The target is an Immunity protein 30 domain-containing protein from Lachnospiraceae.

Target sequence: MNKKELINQLYNLRKLTNQAECEAFENKLSELSEEISIEDIGEVCKIFDDNTKDEEIMFGVIHMIEKLAGYDYLKCIVTHTPLMIEGKDWALTLNKRILNSKKYYPEYIEVIKSLNEKEKAQIIDLLIAVKNDNISRFGEKVDYLLQRC

Starting minibinder: MREEYREIVDELLDAFEEFMAKGYDAFDPEYEKLREKFSSRLGKRLFYRVFEKKWLGDFNKEEVLEAE

Structure prediction before any mutation:
Amino acid sequence: MNKKELINQLYNLRKLTNQAECEAFENKLSELSEEISIEDIGEVCKIFDDNTKDEEIMFGVIHMIEKLAGYDYLKCIVTHTPLMIEGKDWALTLNKRILNSKKYYPEYIEVIKSLNEKEKAQIIDLLIAVKNDNISRFGEKVDYLLQRC
Amino acid sequence: MREEYREIVDELLDAFEEFMAKGYDAFDPEYEKLREKFSSRLGKRLFYRVFEKKWLGDFNKEEVLEAE
């Protein structure tokens, strides 16, 4: 089964409402993880859904794409996650995990600084939402980043 | 809640504090090692509810223990 078909099937299963859907999702996610590359991240982001009934299984999608971590991964995250519609809370989570990374946080700032004005405004709006979601945890990190962008 | 799981959850919370004190994060190889170690003892779902939620600042111990 090709990557595009796997991604589409994962999207269709994303609500994870019963055991059969959960098992199918995990099996297809395992298969996709063997083939996933940077080019797929934008379409994979569509799988995330705030109304999923199984957050633990959905989190496996995060584990899969984070194995691709690096400059291109960060670029994909900052450009695609602000545009997520069904998975807005998951968009926050993906960026929170980068904010918590000593390794990637400096590069994340540089990637955001390199964006055009429309892209930069989009990720800044998302980061303000991250700050407001948990000021004690993310407020200083977001404020520091905003001062440099 | 089984007493065995409660003790393992407490061990995981201690490991989380040590992990943070050493400056590690989700992108460090030490994270994957920790996840594998505790997932084998707690299962993926309980590990998620303890470690990943605490990492994000969303953890509630009573909620996690009652879910079992």

Every structure and change in binding described here is a prediction, not a measurement.

## Step 1: F27Q

The F27Q swap is predicted to help binding greatly. The binder's loop residue F27 lies against target E66, A69, I98, S101 and Y104, while glutamine keeps only Y104. That loss does not explain the gain, which may come from helix 2: binder Y31 and R35 gain hydrogen bonds to target H63, and Y31 another to target R97. This variant becomes the reference, the best design so far, on which new swaps are made.

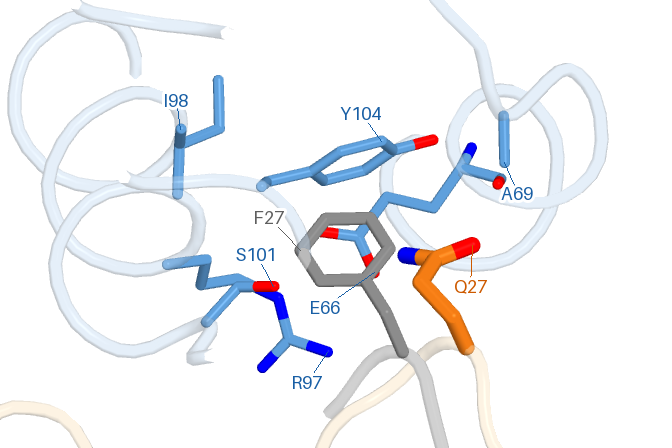
F27Q near target E66, I98 and Y104, with the old side chain gray, the new one orange and target residues blue. In every panel, a dashed line is a polar contact in that particular model; the discussion ignores those that don't recur across predictions.

## Step 2: Q27R/G57S

With Q27R/G57S, predicted binding suffers badly. In the reference, Q27 touches target Y104, and the G57 backbone hydrogen-bonds to target N134. The variant cannot be placed reliably, so its contacts are unknown. Serine may restrict a loop that needs glycine's flexibility, but arginine could equally be responsible.

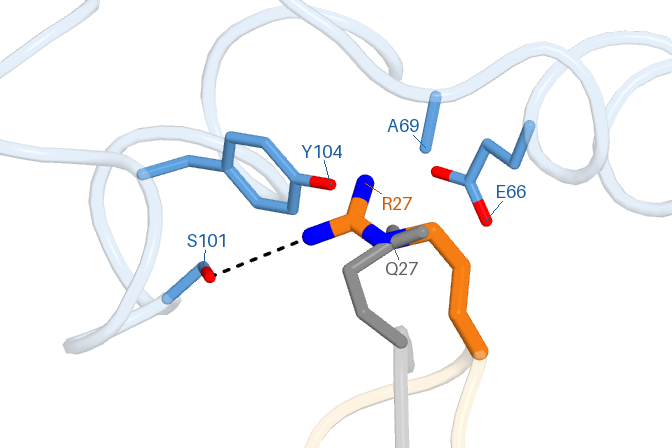
Q27R beside target E66, A69, S101 and Y104.

## Step 3: Y48I/E52S

Against the target, Y48I/E52S is predicted to perform far worse than the reference. Both helix 3 positions still touch target F59. However, isoleucine loses tyrosine's hydrogen bond and packing with target E55, and serine loses glutamate's hydrogen bond to target H63 and salt bridge to R97. The shorter side chains seem unable to reach these polar partners.

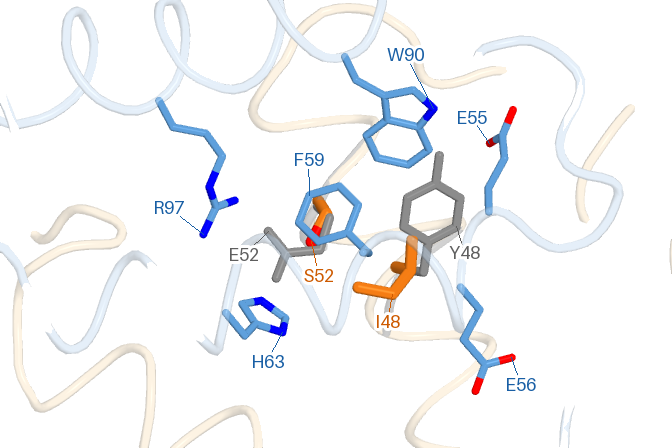
Y48I/E52S among target E55, F59, H63 and R97.

## Step 4: D25I/K53R/K54R

For D25I/K53R/K54R, computed affinity falls sharply. The reference's loop residue D25 hydrogen-bonds to target S101 and the backbone of K102 and K103. On helix 3, binder K53 pairs with target E55, and the K54 backbone bonds to target R137. No dependable complex emerges. Isoleucine's inability to make side-chain hydrogen bonds is one plausible cause.

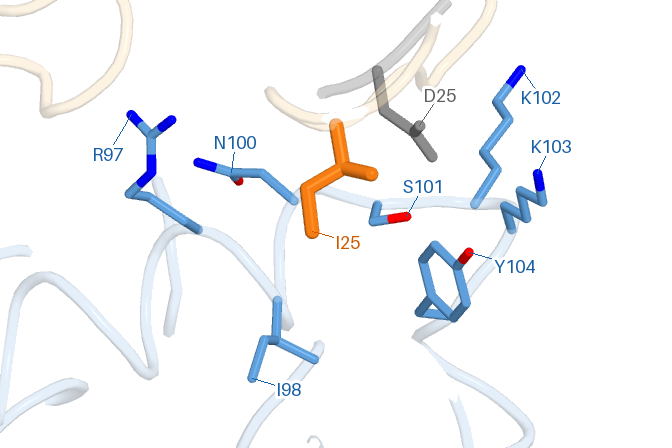
D25I beside target S101, K102 and K103.

## Step 5: A26P/E52K

The A26P/E52K change severely hurts predicted binding. The binder's loop residue A26 only grazes target E66 and R97, whereas E52 forms a salt bridge with that arginine. The new arrangement is uncertain, but lysine would bring like charges together, and proline may distort the loop.

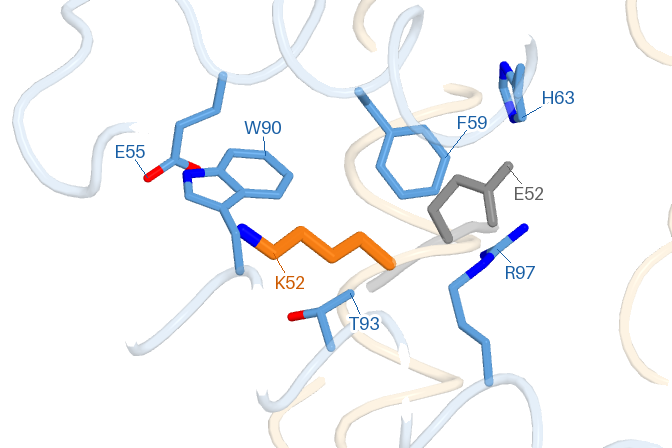
E52K near target F59, H63 and R97.

## Step 6: Y31D/E52H

With Y31D/E52H, modelled binding suffers heavily. Binder Y31 and E52 each engage target H63 and R97, from helices 2 and 3 respectively. Replacing both with shorter side chains may dismantle this shared polar network, though there is no trustworthy structure to confirm it.

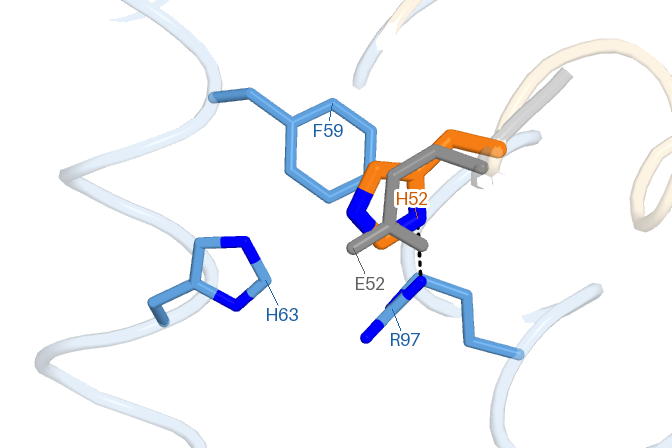
E52H beside target F59, H63 and R97.

## Step 7: Q27N/R35Y/G57E

The Q27N/R35Y/G57E variant is expected to perform far worse than the reference. It alters three contact points at once: binder Q27 against target Y104, binder R35 against target H63, and the G57 backbone at target N134. Its placement is unreliable, so contacts cannot say which swap matters. The step 1 design remains the reference.

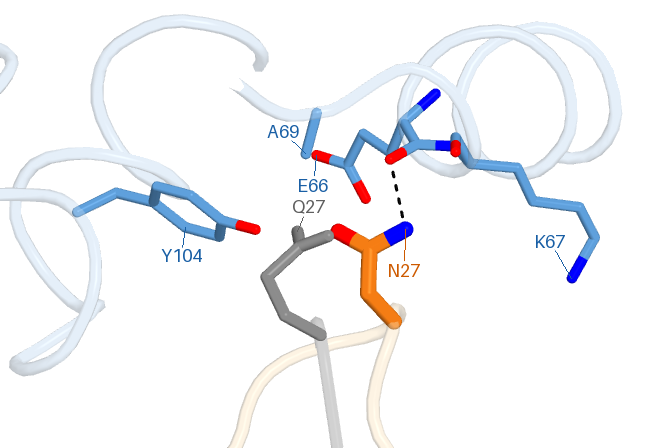
Q27N near target E66, K67, A69 and Y104.

## Step 8: A26V/W55Y

For A26V/W55Y, predicted affinity rises. Valine packs against target R97, which alanine hardly reaches. On helix 3, tyrosine also meets R97 while keeping tryptophan's packing with target N100 and its backbone hydrogen bonds to N100 and R137. Arginine's long side chain offers packing surface as well as charge, and covering it may explain the gain, though neither swap is tested alone. Both enter the reference.

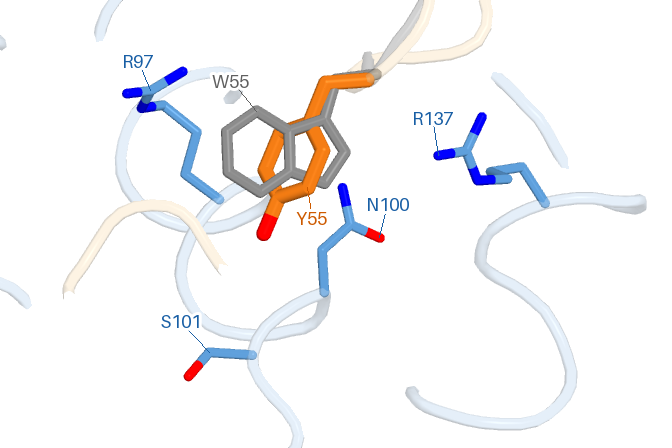
W55Y among target R97, N100, S101 and R137.

## Step 9: D25Y/Y55T

The D25Y/Y55T change is predicted to hurt binding. Binder Y25 rests against target N100 and S101 but lacks aspartate's hydrogen bond to S101. Binder T55 keeps the backbone hydrogen bonds yet gives up packing with target R97 and N100, suggesting that a ring adds something here. Binder Y31 also loses its packing with target H63.

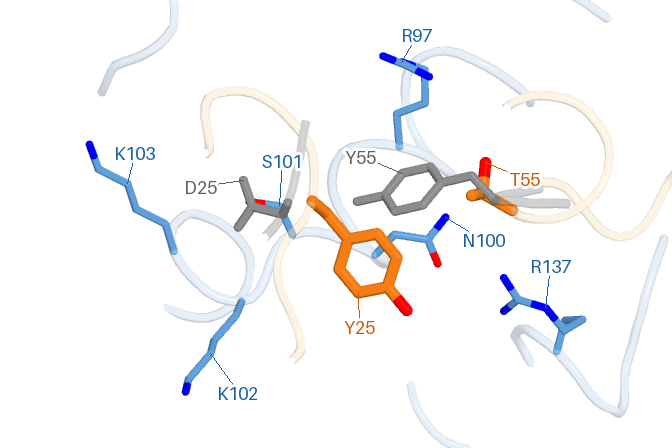
D25Y/Y55T near target R97, N100, S101 and R137.

## Step 10: R45E/E52D

With R45E/E52D, computed binding suffers greatly. On helix 3, R45 forms salt bridges with target D54 and E56, and glutamate puts a negative charge beside both. Binder D52, one carbon shorter than glutamate, keeps target F59 but loses H63 and R97. Binder Y31 and R35 each lose a hydrogen bond too. Repulsion and a thinner polar network probably both contribute.

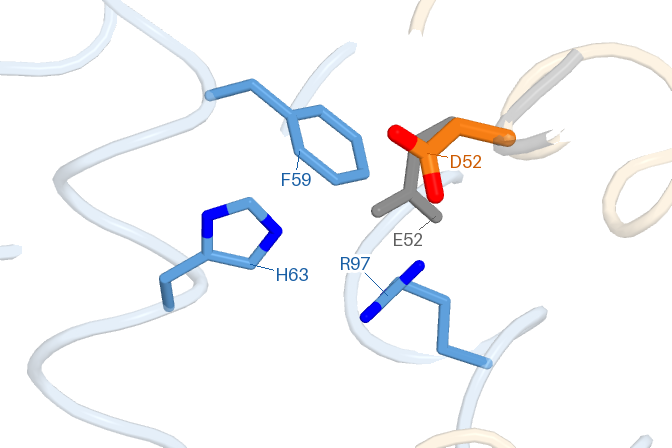
E52D beside target F59, H63 and R97.

## Step 11: D25F/Y48S

Against the target, D25F/Y48S is predicted to fare much worse than the reference. Phenylalanine touches target S101, K103 and Y104 but cannot keep the hydrogen bond to S101. Serine retains only target E56, giving up tyrosine's contacts with E55 and F59. A new salt bridge from binder E32 to target K67 apparently cannot compensate.

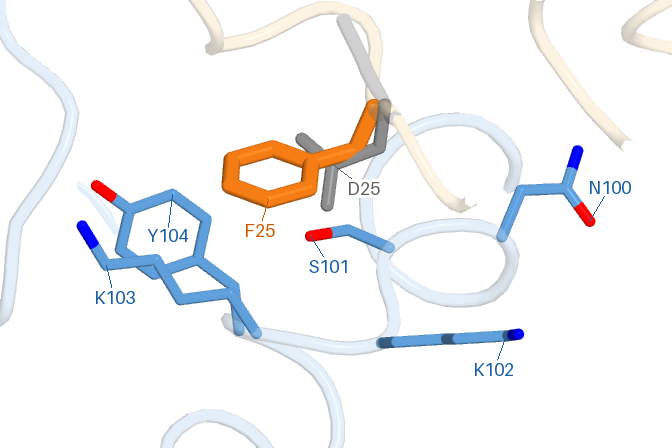
D25F near target S101, K103 and Y104.

## Step 12: E52D/Y55W/L56T

For E52D/Y55W/L56T, expected affinity falls. Aspartate keeps the salt bridge to target R97 this time, but again loses H63. Tryptophan preserves tyrosine's contacts and adds a hydrogen bond to the R97 backbone. Leucine packs against target T93 and K96, while the smaller, more polar threonine reaches only K96. The losses seem to outweigh the additions, including a salt bridge from binder D58 to target K96. The step 8 design remains the reference.

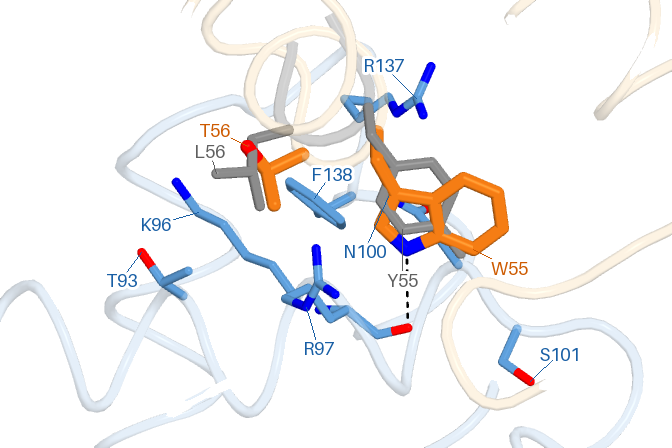
Y55W/L56T among target T93, K96, R97 and N100.

## Step 13: Q27F/Y31H/E52Q

The Q27F/Y31H/E52Q change helps predicted binding. Phenylalanine trades the hydrogen bond that glutamine now makes to target S101 for broad packing across E66, A69, I98, S101 and Y104. Histidine scarcely reaches target H63 and R97, tyrosine's hydrogen-bond partners. Binder Q52 stays on target F59, loses H63, and holds R97 by a hydrogen bond instead of a salt bridge. Binder E32 gains a salt bridge to target K67.

All three swaps enter the reference. Since removing F27 helps in step 1, its value may depend on its neighbours, or the other swaps may offset a cost.

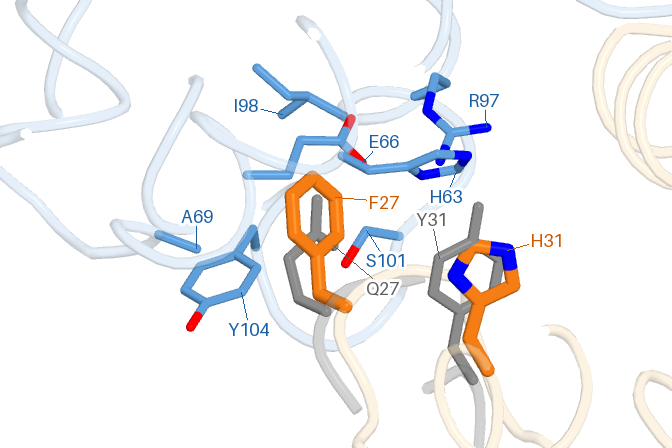
Q27F/Y31H near target H63, E66, R97 and Y104.

## Step 14: R45Q

With R45Q, predicted binding is essentially unaffected. In this reference, R45 only brushes target E56. Glutamine packs against that residue and hydrogen-bonds to target D54, but binder R41 loses its salt bridge to E56. These effects may cancel, and the reference keeps R45.

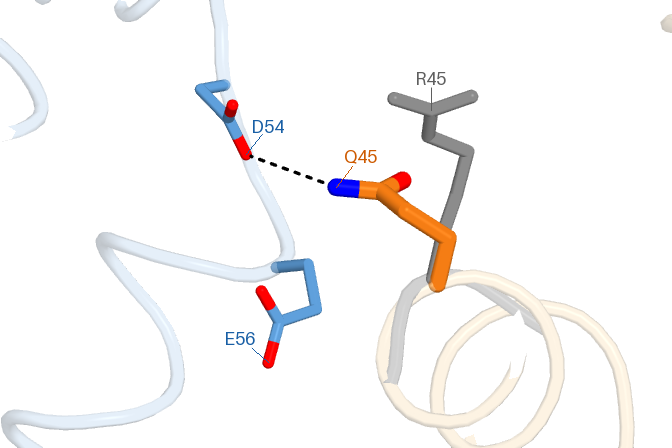
R45Q beside target D54 and E56.

## Step 15: Y48R/Q52D/L56A

The Y48R/Q52D/L56A variant is predicted to perform far worse than the reference. Arginine stays on target E56 and F59 and bonds to the E56 backbone, but loses E55. Alanine only skims target T93 and K96, where leucine packs. Aspartate gains a hydrogen bond to target H63 and a salt bridge to R97. Elsewhere, binder R49 replaces R41 in pairing with target E56, and binder R35 loses its hydrogen bond to H63. The added polar contacts apparently cannot make up for the losses.

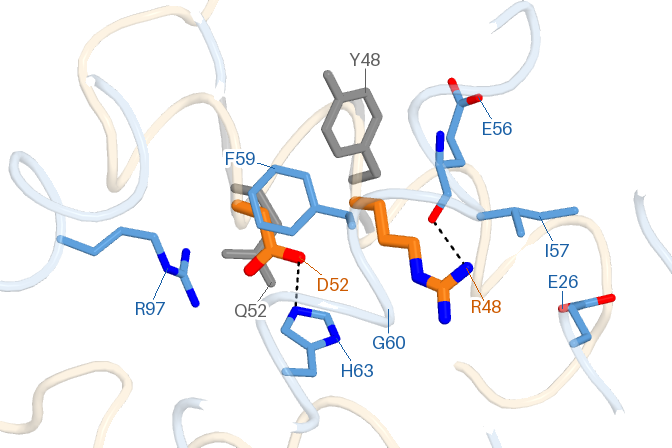
Y48R/Q52D among target E56, F59, H63 and R97.

## Step 16: D25P/R45N/Q52M

For D25P/R45N/Q52M, modelled affinity drops steeply, and the binder has no well-defined placement. Proline cannot reproduce aspartate's hydrogen bonds to target S101 and the K102 backbone, and methionine is poorly suited to replace glutamine's bond to target R97. These seem likelier causes than losing R45's marginal contact with target E56, though none is isolated.

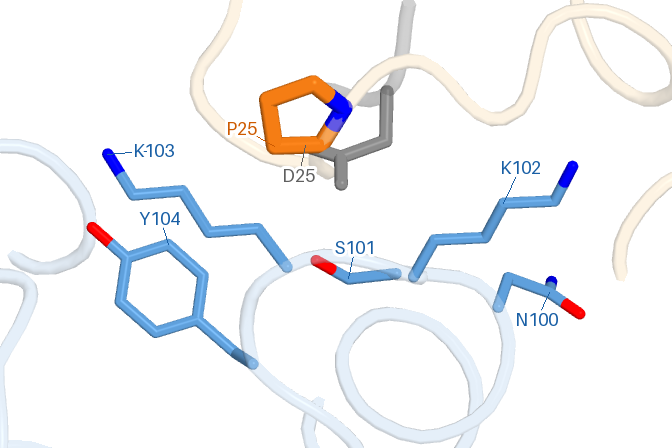
D25P near target S101, K102 and K103.

## What the target wants

The best design is the step 13 reference, which differs from the start by A26V/Y31H/E52Q/W55Y and is predicted to bind far better.

Final sequence: MREEYREIVDELLDAFEEFMAKGYDVFDPEHEKLREKFSSRLGKRLFYRVFQKKYLGDFNKEEVLEAE

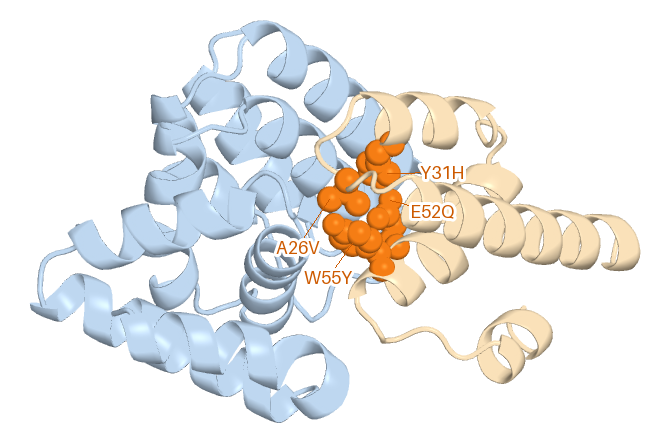
The final complex, with the target pale blue, the binder pale orange and side chains that differ from the start as orange spheres.

On the binder's helix 3, the predictions favor tyrosine at 48 to span target E55, E56 and F59, an aromatic ring at 55 against target R97 and N100, and leucine at 56 against target T93 and K96. Position 52 suits glutamine or glutamate, long and polar enough to lie on target F59 while bonding to R97. Backbone hydrogen bonds from binder 54, 55 and 57 reach target R137, N100 and N134.

In the earlier loop, they favor aspartate at 25 to hydrogen-bond with target S101, and valine at 26 against target R97. Position 27 accepts phenylalanine or glutamine beside target Y104, depending on context. From helix 2, binder E32 and R35 engage target K67 and H63 respectively.

The predictions discourage nonpolar or aromatic residues at 25, shrinking 48, 52 or 56, positive charge at 52, and replacing G57. Position 45 tolerates neutral glutamine, but an acid there faces target D54 and E56. These warnings come from combined swaps, so each is an inference.